Side-chain changes in a minibinder against a Bacillota HAD hydrolase-like protein

Target, a HAD hydrolase-like protein from Bacillota (possibly a single domain): MRKKYDILLFDLDGTLTDPEEGISNAVKYSLSYFGIEENDMKKLRGFIGPPLIDGYMDICGFSYENALIARDKYRDYYSEKGVLENNIYPGIKDLLEEMKLIGKRMFVATSKPVVYADIILKHFGLFNYFEGVCGAEMSEKQHRKSNVIKKAISIAGESDLKKYLMIGDRKHDLIGANEVGIDSLGVLFGYGTKEELVEYCPKYIAETVSDLERILKEV

Starting binder, 87 residues: QEEIIEAELREAEEEYSKLDRELQKLMAQLIELRRQLRAAGGGDAARLRAQIAQVKAQISKADAAIEVEYAEVRKLERELERLRAQQ

Backbone model:
Amino acid sequence: MRKKYDILLFDLDGTLTDPEEGISNAVKYSLSYFGIEENDMKKLRGFIGPPLIDGYMDICGFSYENALIARDKYRDYYSEKGVLENNIYPGIKDLLEEMKLIGKRMFVATSKPVVYADIILKHFGLFNYFEGVCGAEMSEKQHRKSNVIKKAISIAGESDLKKYLMIGDRKHDLIGANEVGIDSLGVLFGYGTKEELVEYCPKYIAETVSDLERILKEV
Amino acid sequence: QEEIIEAELREAEEEYSKLDRELQKLMAQLIELRRQLRAAGGGDAARLRAQIAQVKAQISKADAAIEVEYAEVRKLERELERLRAQQ
Repeated sequence: MRKKYDILLFDLDGTLTDPEEGISNAVKYSLSYFGIEENDMKKLRGFIGPPLIDGYMDICGFSYENALIARDKYRDYYSEKGVLENNIYPGIKDLLEEMKLIGKRMFVATSKPVVYADIILKHFGLFNYFEGVCGAEMSEKQHRKSNVIKKAISIAGESDLKKYLMIGDRKHDLIGANEVGIDSLGVLFGYGTKEELVEYCPKYIAETVSDLERILKEV
Repeated sequence: QEEIIEAELREAEEEYSKLDRELQKLMAQLIELRRQLRAAGGGDAARLRAQIAQVKAQISKADAAIEVEYAEVRKLERELERLRAQQ
């Protein structure tokens, strides 16, 4: 009997890699330009996921104009150092190797700009597992996850949407999958809570990278 | 009338997307130049710093152009919403 999902779409941040160090340091750097010394990791973690501009406005109370300046400072740090202040989740490389060996086609569908996603994936030796790396806009003006999912589907060229599985750690991954009409799997080892994820009815939930690999071998 | 605004919206969205792709190319250039500067020792540092400053100016220019073009996208979206609500 043929397995159901031929094509796996992976989120990057909170799914393949943990971006906390680099994002937190880049935010700290940007805030120090404004004379703000932010050491509260809970506030800094709030920047992982939402668009940067929204983070500066909602978390820090910045005007739109100051948020744009902060984003420019963020980019200075992130492009120079922060992009590689990153960690692969233990077991991810073995998981991707196993998926390749059993014939799964794989794509990255990320809200991170593709320029940074490419650097991160190459740095960790993951780039060549993926037929395509679909990333967000640098400007963050149109940042719906469904947009990068649609790009991945277009590159994959498979019209049967039932063959796709979106894998991510946050609600926007599941929302994007639902908007496109593909199944999803939520992971609990990233930045989303189980409560956040189950609200959007993922087909599967994986608690660990090992659990994710076990599930993907059976689907 | 709706068809005209829809076509104008698609054109504005395409131009916005083109500008964002240009911005990402400039970011890639900046990252590569910074890598070269770290590796260069003393010999090329002034030239690389000048090139970095030039690319940063181009990034700033692209960001400003993106703000202008996205405002046009938003204007057209609102006009389309208004027309559709009149049905």

The target site comprises a largely polar helical stretch from Tyr64 to Glu80, a hydrophobic patch of Val114, Val115, Tyr116 and Ile119, and a loop from Glu137 to Gln142. The binder faces it with helix 1, which includes positions 13 to 38, and helix 2, which includes positions 56 to 70. All structures and shifts in binding are computed, and none is confirmed by measurement. Each variant is built on and compared with the baseline, the best binder so far.

The first variant combines p.Tyr16Glu, p.Gln24Val and p.Ile66His. Binder Tyr16 hydrogen-bonds to target Glu137 and Ser139, Gln24 bonds to the target backbone at Val114, Val115 and Ala136, and Ile66 grazes target Ser139. Predicted binding resembles that of the baseline, which is retained. Val24 rests against target Val114, His66 remains peripheral, and Glu16 lies near the like-charged target Glu137. The new hydrophobic contact may offset the lost hydrogen bonds.

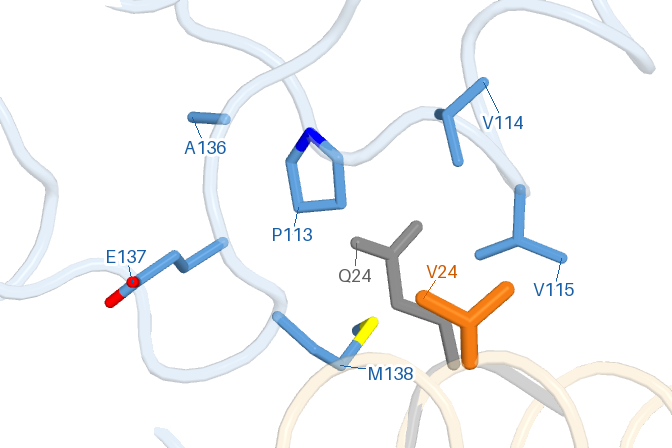
The p.Gln24Val change near target Val114, Val115 and Met138, with the old side chain gray, the new one orange and target residues blue. These views use one predicted model apiece and draw its polar contacts as dashes; the discussion ignores those that don't recur across predictions.

The next variant carries p.Tyr16Arg, p.Leu23Tyr and p.Arg34Thr. Binder Tyr16 lies along the target loop, Leu23 touches target Met138, and Arg34 forms a salt bridge with target Asp76 and a hydrogen bond with target Ser79. The variant shows essentially unchanged predicted binding and is not kept. Arg16 pairs with target Glu137 and Tyr23 hydrogen-bonds to target Arg75, while Thr34 touches only target Glu80. The polar gains and losses plausibly cancel.

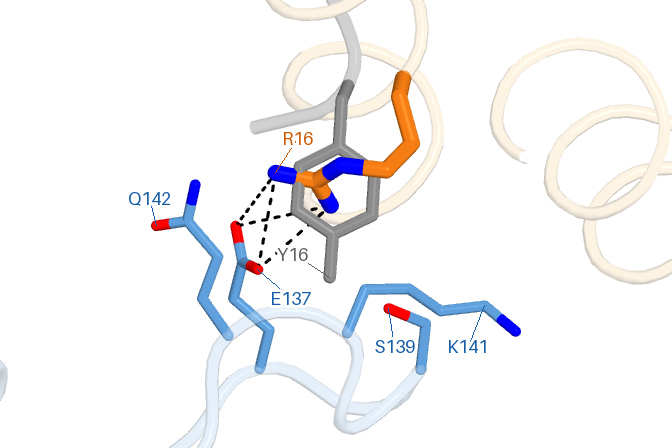
The p.Tyr16Arg change beside target Glu137, Ser139, Lys141 and Gln142.

The changes p.Met27Phe and p.Arg34His replace a methionine lying against target Tyr116 and Met138 and the arginine paired with target Asp76. Benchmarked against the baseline, this variant ranks higher for predicted binding, and both changes are carried forward. Phe27 contacts target Arg75, Ser79 and Met138, while His34 touches target Glu80 and forms no salt bridge. The aromatic ring may fit the space between the target's helix and loop better, although neither change is tested alone.

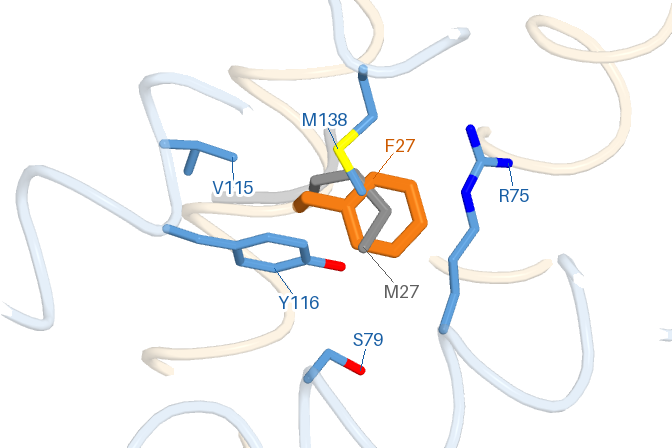
The p.Met27Phe change among target Arg75, Ser79, Tyr116 and Met138.

On this baseline, p.Phe27Trp enlarges that ring, and p.Glu67Val removes a glutamate that hydrogen-bonds to target Tyr64, touches target Leu68 and pairs with target Lys141. The modelled interface binds far worse. Trp27 keeps the same neighbors as the phenylalanine, whereas Val67 makes no lasting contact. The lost carboxylate is a likely cause, though the bulkier indole may contribute.

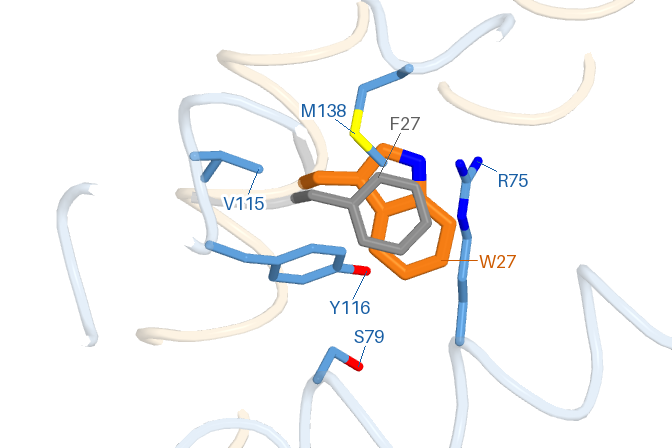
The p.Phe27Trp change among target Arg75, Ser79 and Met138.

Another variant combines p.Glu13Phe, p.Asp20Arg and p.Gln24Arg. Binder Glu13 only brushes target Gln142, Asp20 hydrogen-bonds to the backbone of target Met138 and Ser139 and to the Ser139 hydroxyl, and Gln24 bonds to nearby target backbone. The variant is expected to bind far less avidly than the baseline. It cannot be placed reliably on the target, so its contacts are unknown. Two long, positive side chains may be unable to replace those close backbone interactions.

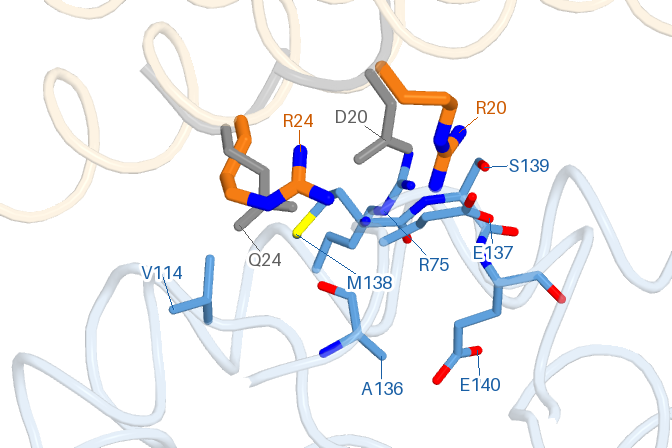
The p.Gln24Arg and p.Asp20Arg changes, overlaid on the baseline pose near target Val114, Ala136, Met138 and Ser139.

The change p.Phe27Met restores the original residue in place of the ring beside target Arg75, and p.Glu67Arg reverses the charge facing target Lys141. Bearing these substitutions, the binder is predicted to bind less strongly. Met27 returns to target Tyr116 and Met138, and Arg67 sits near target Arg71. Trading a salt bridge for repulsion probably accounts for part of the decline.

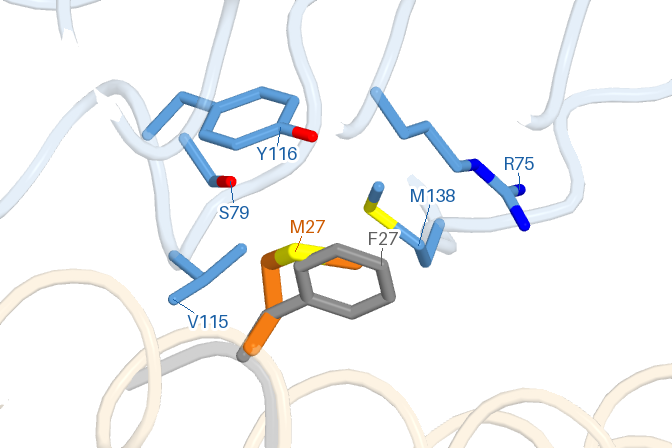
The p.Phe27Met change among target Arg75, Tyr116 and Met138.

The changes p.Asp20Met, p.His34Lys and p.Glu67Asp alter residues that respectively bond to the target loop, touch target Glu80 and pair with target Lys141. Predicted binding trails that of the baseline by a wide margin. No dependable arrangement of the complex emerges. Methionine cannot reproduce the hydrogen bonding of binder Asp20, and the shorter Asp67 may not reach its partners, but the effects cannot be separated.

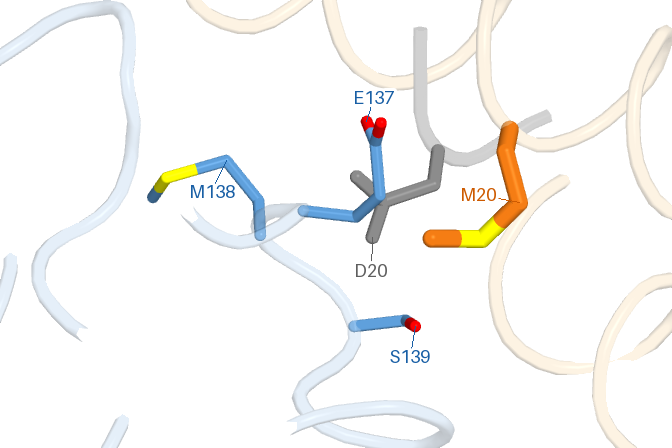
The p.Asp20Met change beside target Glu137, Met138 and Ser139.

Next come p.Ala28Ser, p.Ile31Ser and p.Lys56His. Binder Ala28 lightly touches target Val115, Ile31 nestles against target Ser79, Tyr116 and Ile119, and Lys56 forms a salt bridge with target Asp76. The variant shows greatly reduced predicted binding. Its position on the target is uncertain. Serine would presumably cover the hydrophobic patch poorly, and a mostly neutral histidine would weaken the ion pair.

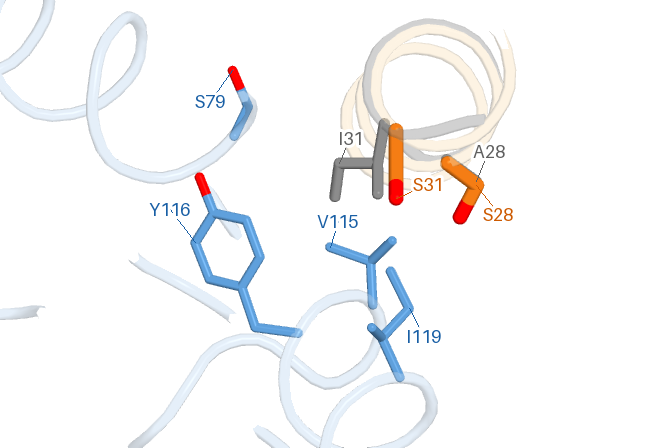
The p.Ile31Ser and p.Ala28Ser changes, overlaid on the baseline pose near target Val115, Tyr116 and Ile119.

The pair p.Glu13Ser and p.Phe27Asp affects a marginal contact with target Gln142 and the ring lying against target Arg75, Ser79 and Met138. Against the baseline, this variant ranks far lower for predicted binding. Ser13 has no persistent partner, while Asp27 hydrogen-bonds to target Tyr116 and touches target Met138. Partly burying a carboxylate may cost more than that bond returns.

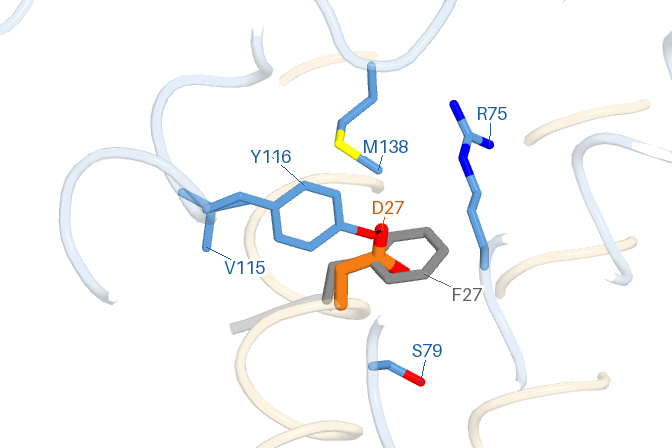
The p.Phe27Asp change among target Arg75, Tyr116 and Met138.

A further variant carries p.Tyr16Trp, p.Arg38Lys and p.Lys56Met. Binder Tyr16 bonds to target Glu137 and Ser139, Arg38 bonds to the backbone of target Glu80, and Lys56 pairs with target Asp76. The interface is predicted to bind far worse. The modelled complex is too uncertain to assign contacts. Loss of the charge at binder position 56 and crowding at position 16 are both possible causes.

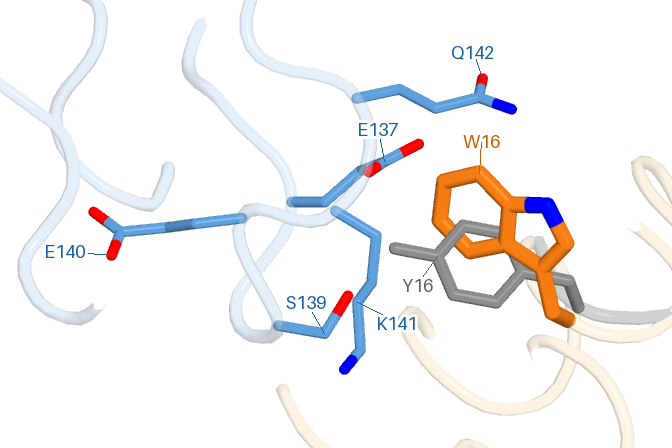
The p.Tyr16Trp change, overlaid on the baseline pose near target Glu137, Ser139 and Lys141.

With p.Phe27Gln and p.Glu67Ala, the ring beside target Met138 becomes an amide, and the side chain engaging target Tyr64 and Lys141 becomes a methyl group. The variant is expected to bind much less avidly than the baseline. Gln27 hydrogen-bonds to target Tyr116, Ala67 has no stable contact, and binder Asp63 loses its salt bridge to target Arg71. Weaker anchoring of helix 2 and a polar group at position 27 may both contribute.

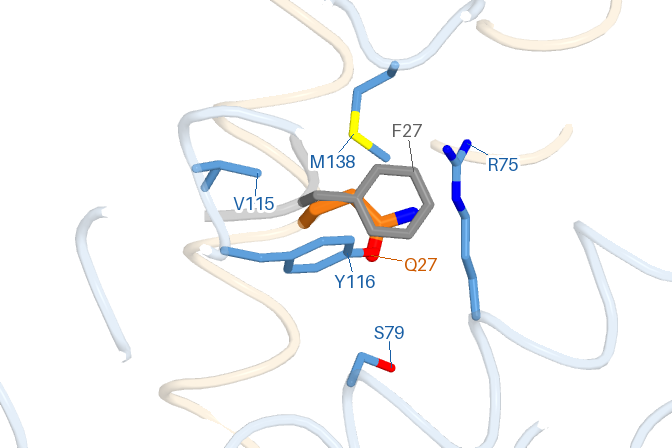
The p.Phe27Gln change among target Ser79, Tyr116 and Met138.

The changes p.Gln24Leu, p.Phe27Met and p.Ile66Tyr replace the glutamine bonded to the target backbone, the ring beside target Ser79, and an isoleucine skimming the target loop. With these substitutions, the binder is predicted to bind less strongly. Leu24 contacts target Val114, Val115 and Met138, and Met27 contacts target Arg75, Tyr116 and Met138. Tyr66 gains a hydrogen bond to target Ser139 while binder Tyr16 loses its own, suggesting that the two tyrosines compete.

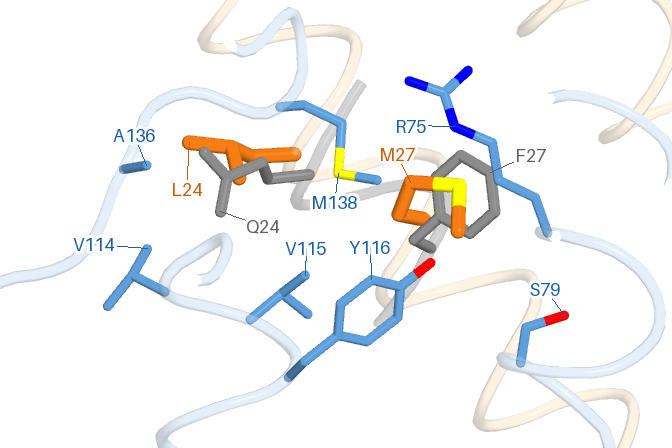
The p.Gln24Leu and p.Phe27Met changes near target Arg75, Val114, Val115, Tyr116 and Met138.

In helix 2, p.Lys56Arg, p.Asp63Pro and p.Ile66Leu are introduced together. Binder Lys56 pairs with target Asp76, Asp63 pairs with target Arg71 and Arg75, and Ile66 lies at the edge of the target loop. Predicted binding falls far short of the baseline. No reliable bound orientation is found. Proline is the most plausible cause, since it removes the charge and tends to disrupt helices, although its effect is not isolated.

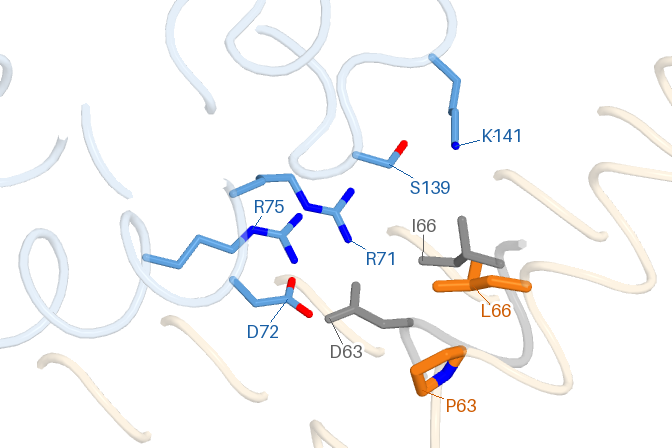
The p.Asp63Pro and p.Ile66Leu changes, overlaid on the baseline pose near target Arg71, Arg75, Ser139 and Lys141.

The combination of p.Phe27Asp, p.Arg38Tyr and p.Glu67Met alters residues that contact target Met138, the target Glu80 backbone and target Lys141, respectively. It shows sharply reduced predicted binding. Its contacts cannot be resolved, but the result agrees with earlier variants that put a polar group at binder position 27 or remove binder Glu67.

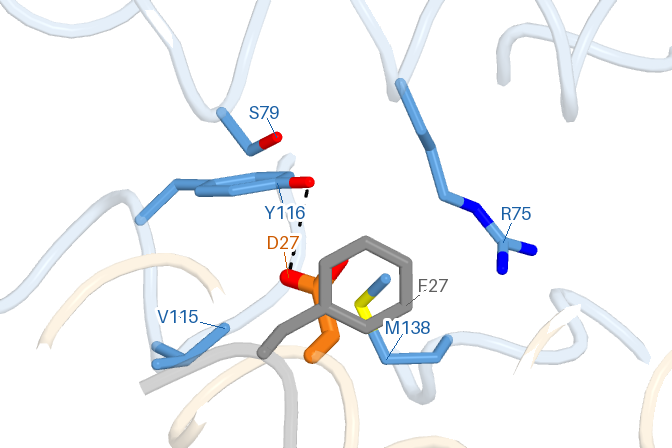
The p.Phe27Asp change near target Arg75, Ser79, Tyr116 and Met138.

The changes p.Phe27Ala and p.Tyr70Met remove two rings, one against target Arg75, Ser79 and Met138, the other touching target Lys141 and bonding to its backbone. The variant ranks about equally with the baseline for predicted binding and is not adopted. Ala27 scarcely reaches the target and Met70 stays against target Lys141, while binder Ile31 and His34 gain contacts with target Val83 and Ser79, respectively. The contacts do not fully explain this tolerance, but a ring at position 27 appears dispensable here.

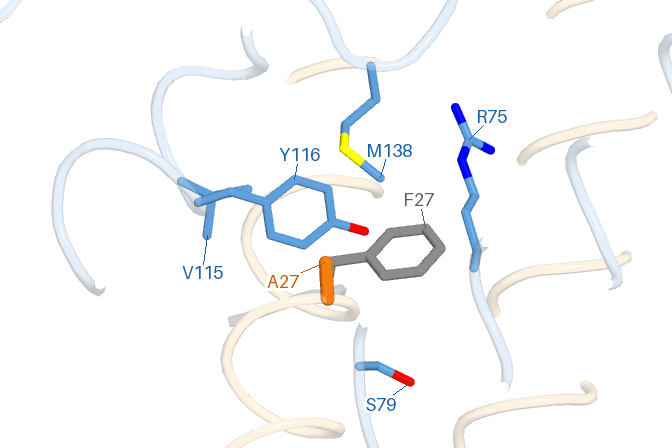
The p.Phe27Ala change near target Val115, Tyr116 and Met138.

The change p.Tyr16Phe deletes the hydroxyl bonded to target Glu137 and Ser139, and p.Ile66Leu reshapes a side chain at the fringe of the same target loop. The modelled interface binds much as before, and the baseline stands. Phe16 lies against target Lys141 and Gln142, and Leu66 remains marginal. The hydrogen bonds of binder Tyr16 therefore seem to add little.

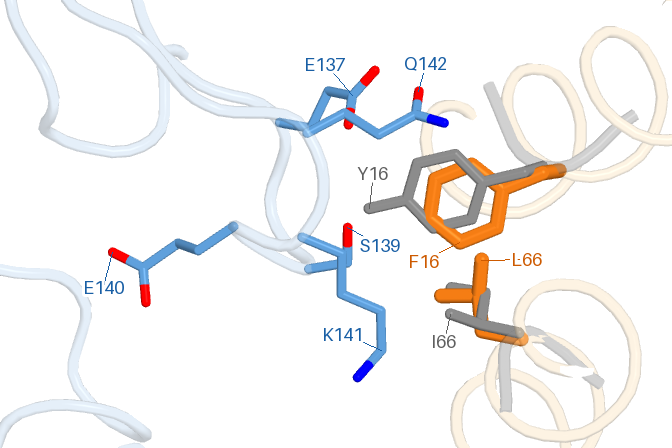
The p.Tyr16Phe and p.Ile66Leu changes beside target Glu137, Ser139, Lys141 and Gln142.

Another variant joins p.Ala28Val, p.Ala40Ser and p.Tyr70Trp. Binder Ala28 just reaches target Val115, Ala40 sits in a binder loop without lasting target contact, and Tyr70 engages target Lys141. The variant is expected to bind more avidly than the baseline and replaces it. Val28 now rests against target Val115, Trp70 spans target Lys141 and Gln142, and Ser40 stays out of the interface. Added nonpolar contact may outweigh the bonds to the target backbone lost at binder positions 24 and 70, though no single change can be credited.

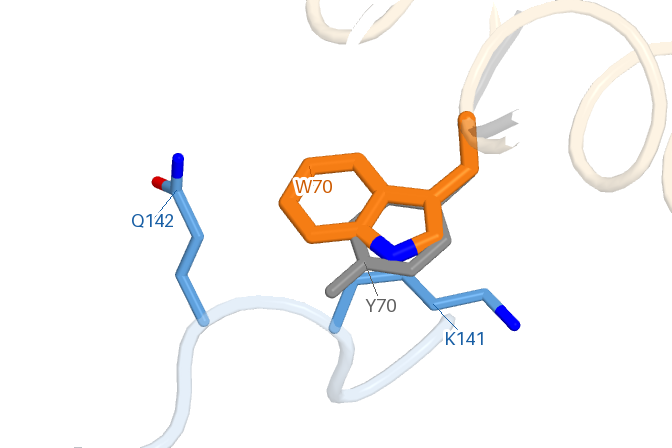
The p.Tyr70Trp change beside target Lys141 and Gln142.

This variant is the best design overall, carrying p.Met27Phe, p.Ala28Val, p.Arg34His, p.Ala40Ser and p.Tyr70Trp. Its interface is modelled with confidence, and its predicted binding is far better than that of the starting binder.

Final binder: QEEIIEAELREAEEEYSKLDRELQKLFVQLIELHRQLRASGGGDAARLRAQIAQVKAQISKADAAIEVEWAEVRKLERELERLRAQQ

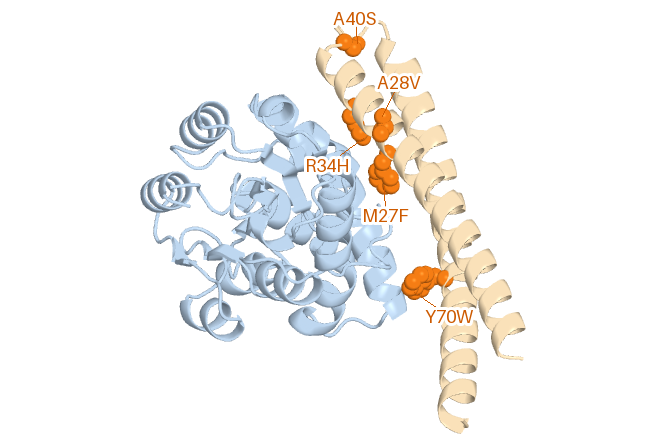
The final complex, with the target pale blue, the binder pale orange and side chains that differ from the start shown as orange spheres.

The predictions favor a binder with a nonpolar center held by specific charged residues. On helix 1, they favor Leu23 and Phe27 against target Met138, Val28 against target Val115, and Ile31 against target Tyr116 and Ile119. The charges to retain are binder Asp20 for the target loop at Met138 and Ser139, Lys56 for target Asp76, Asp63 for target Arg71 and Arg75, and Glu67 for target Tyr64 and Lys141. Every variant altering one of these four has poorer predicted binding, although always alongside other changes.

Binder positions 16, 24, 34 and 66 appear more permissive, and position 70 suits a large, mostly nonpolar side chain such as tryptophan along target Lys141. The predictions argue against aspartate or glutamine at position 27, even though alanine can be tolerated there, and give no support to tryptophan at that position. They also disfavor serines facing the hydrophobic patch, a positive charge at position 67 and proline within helix 2.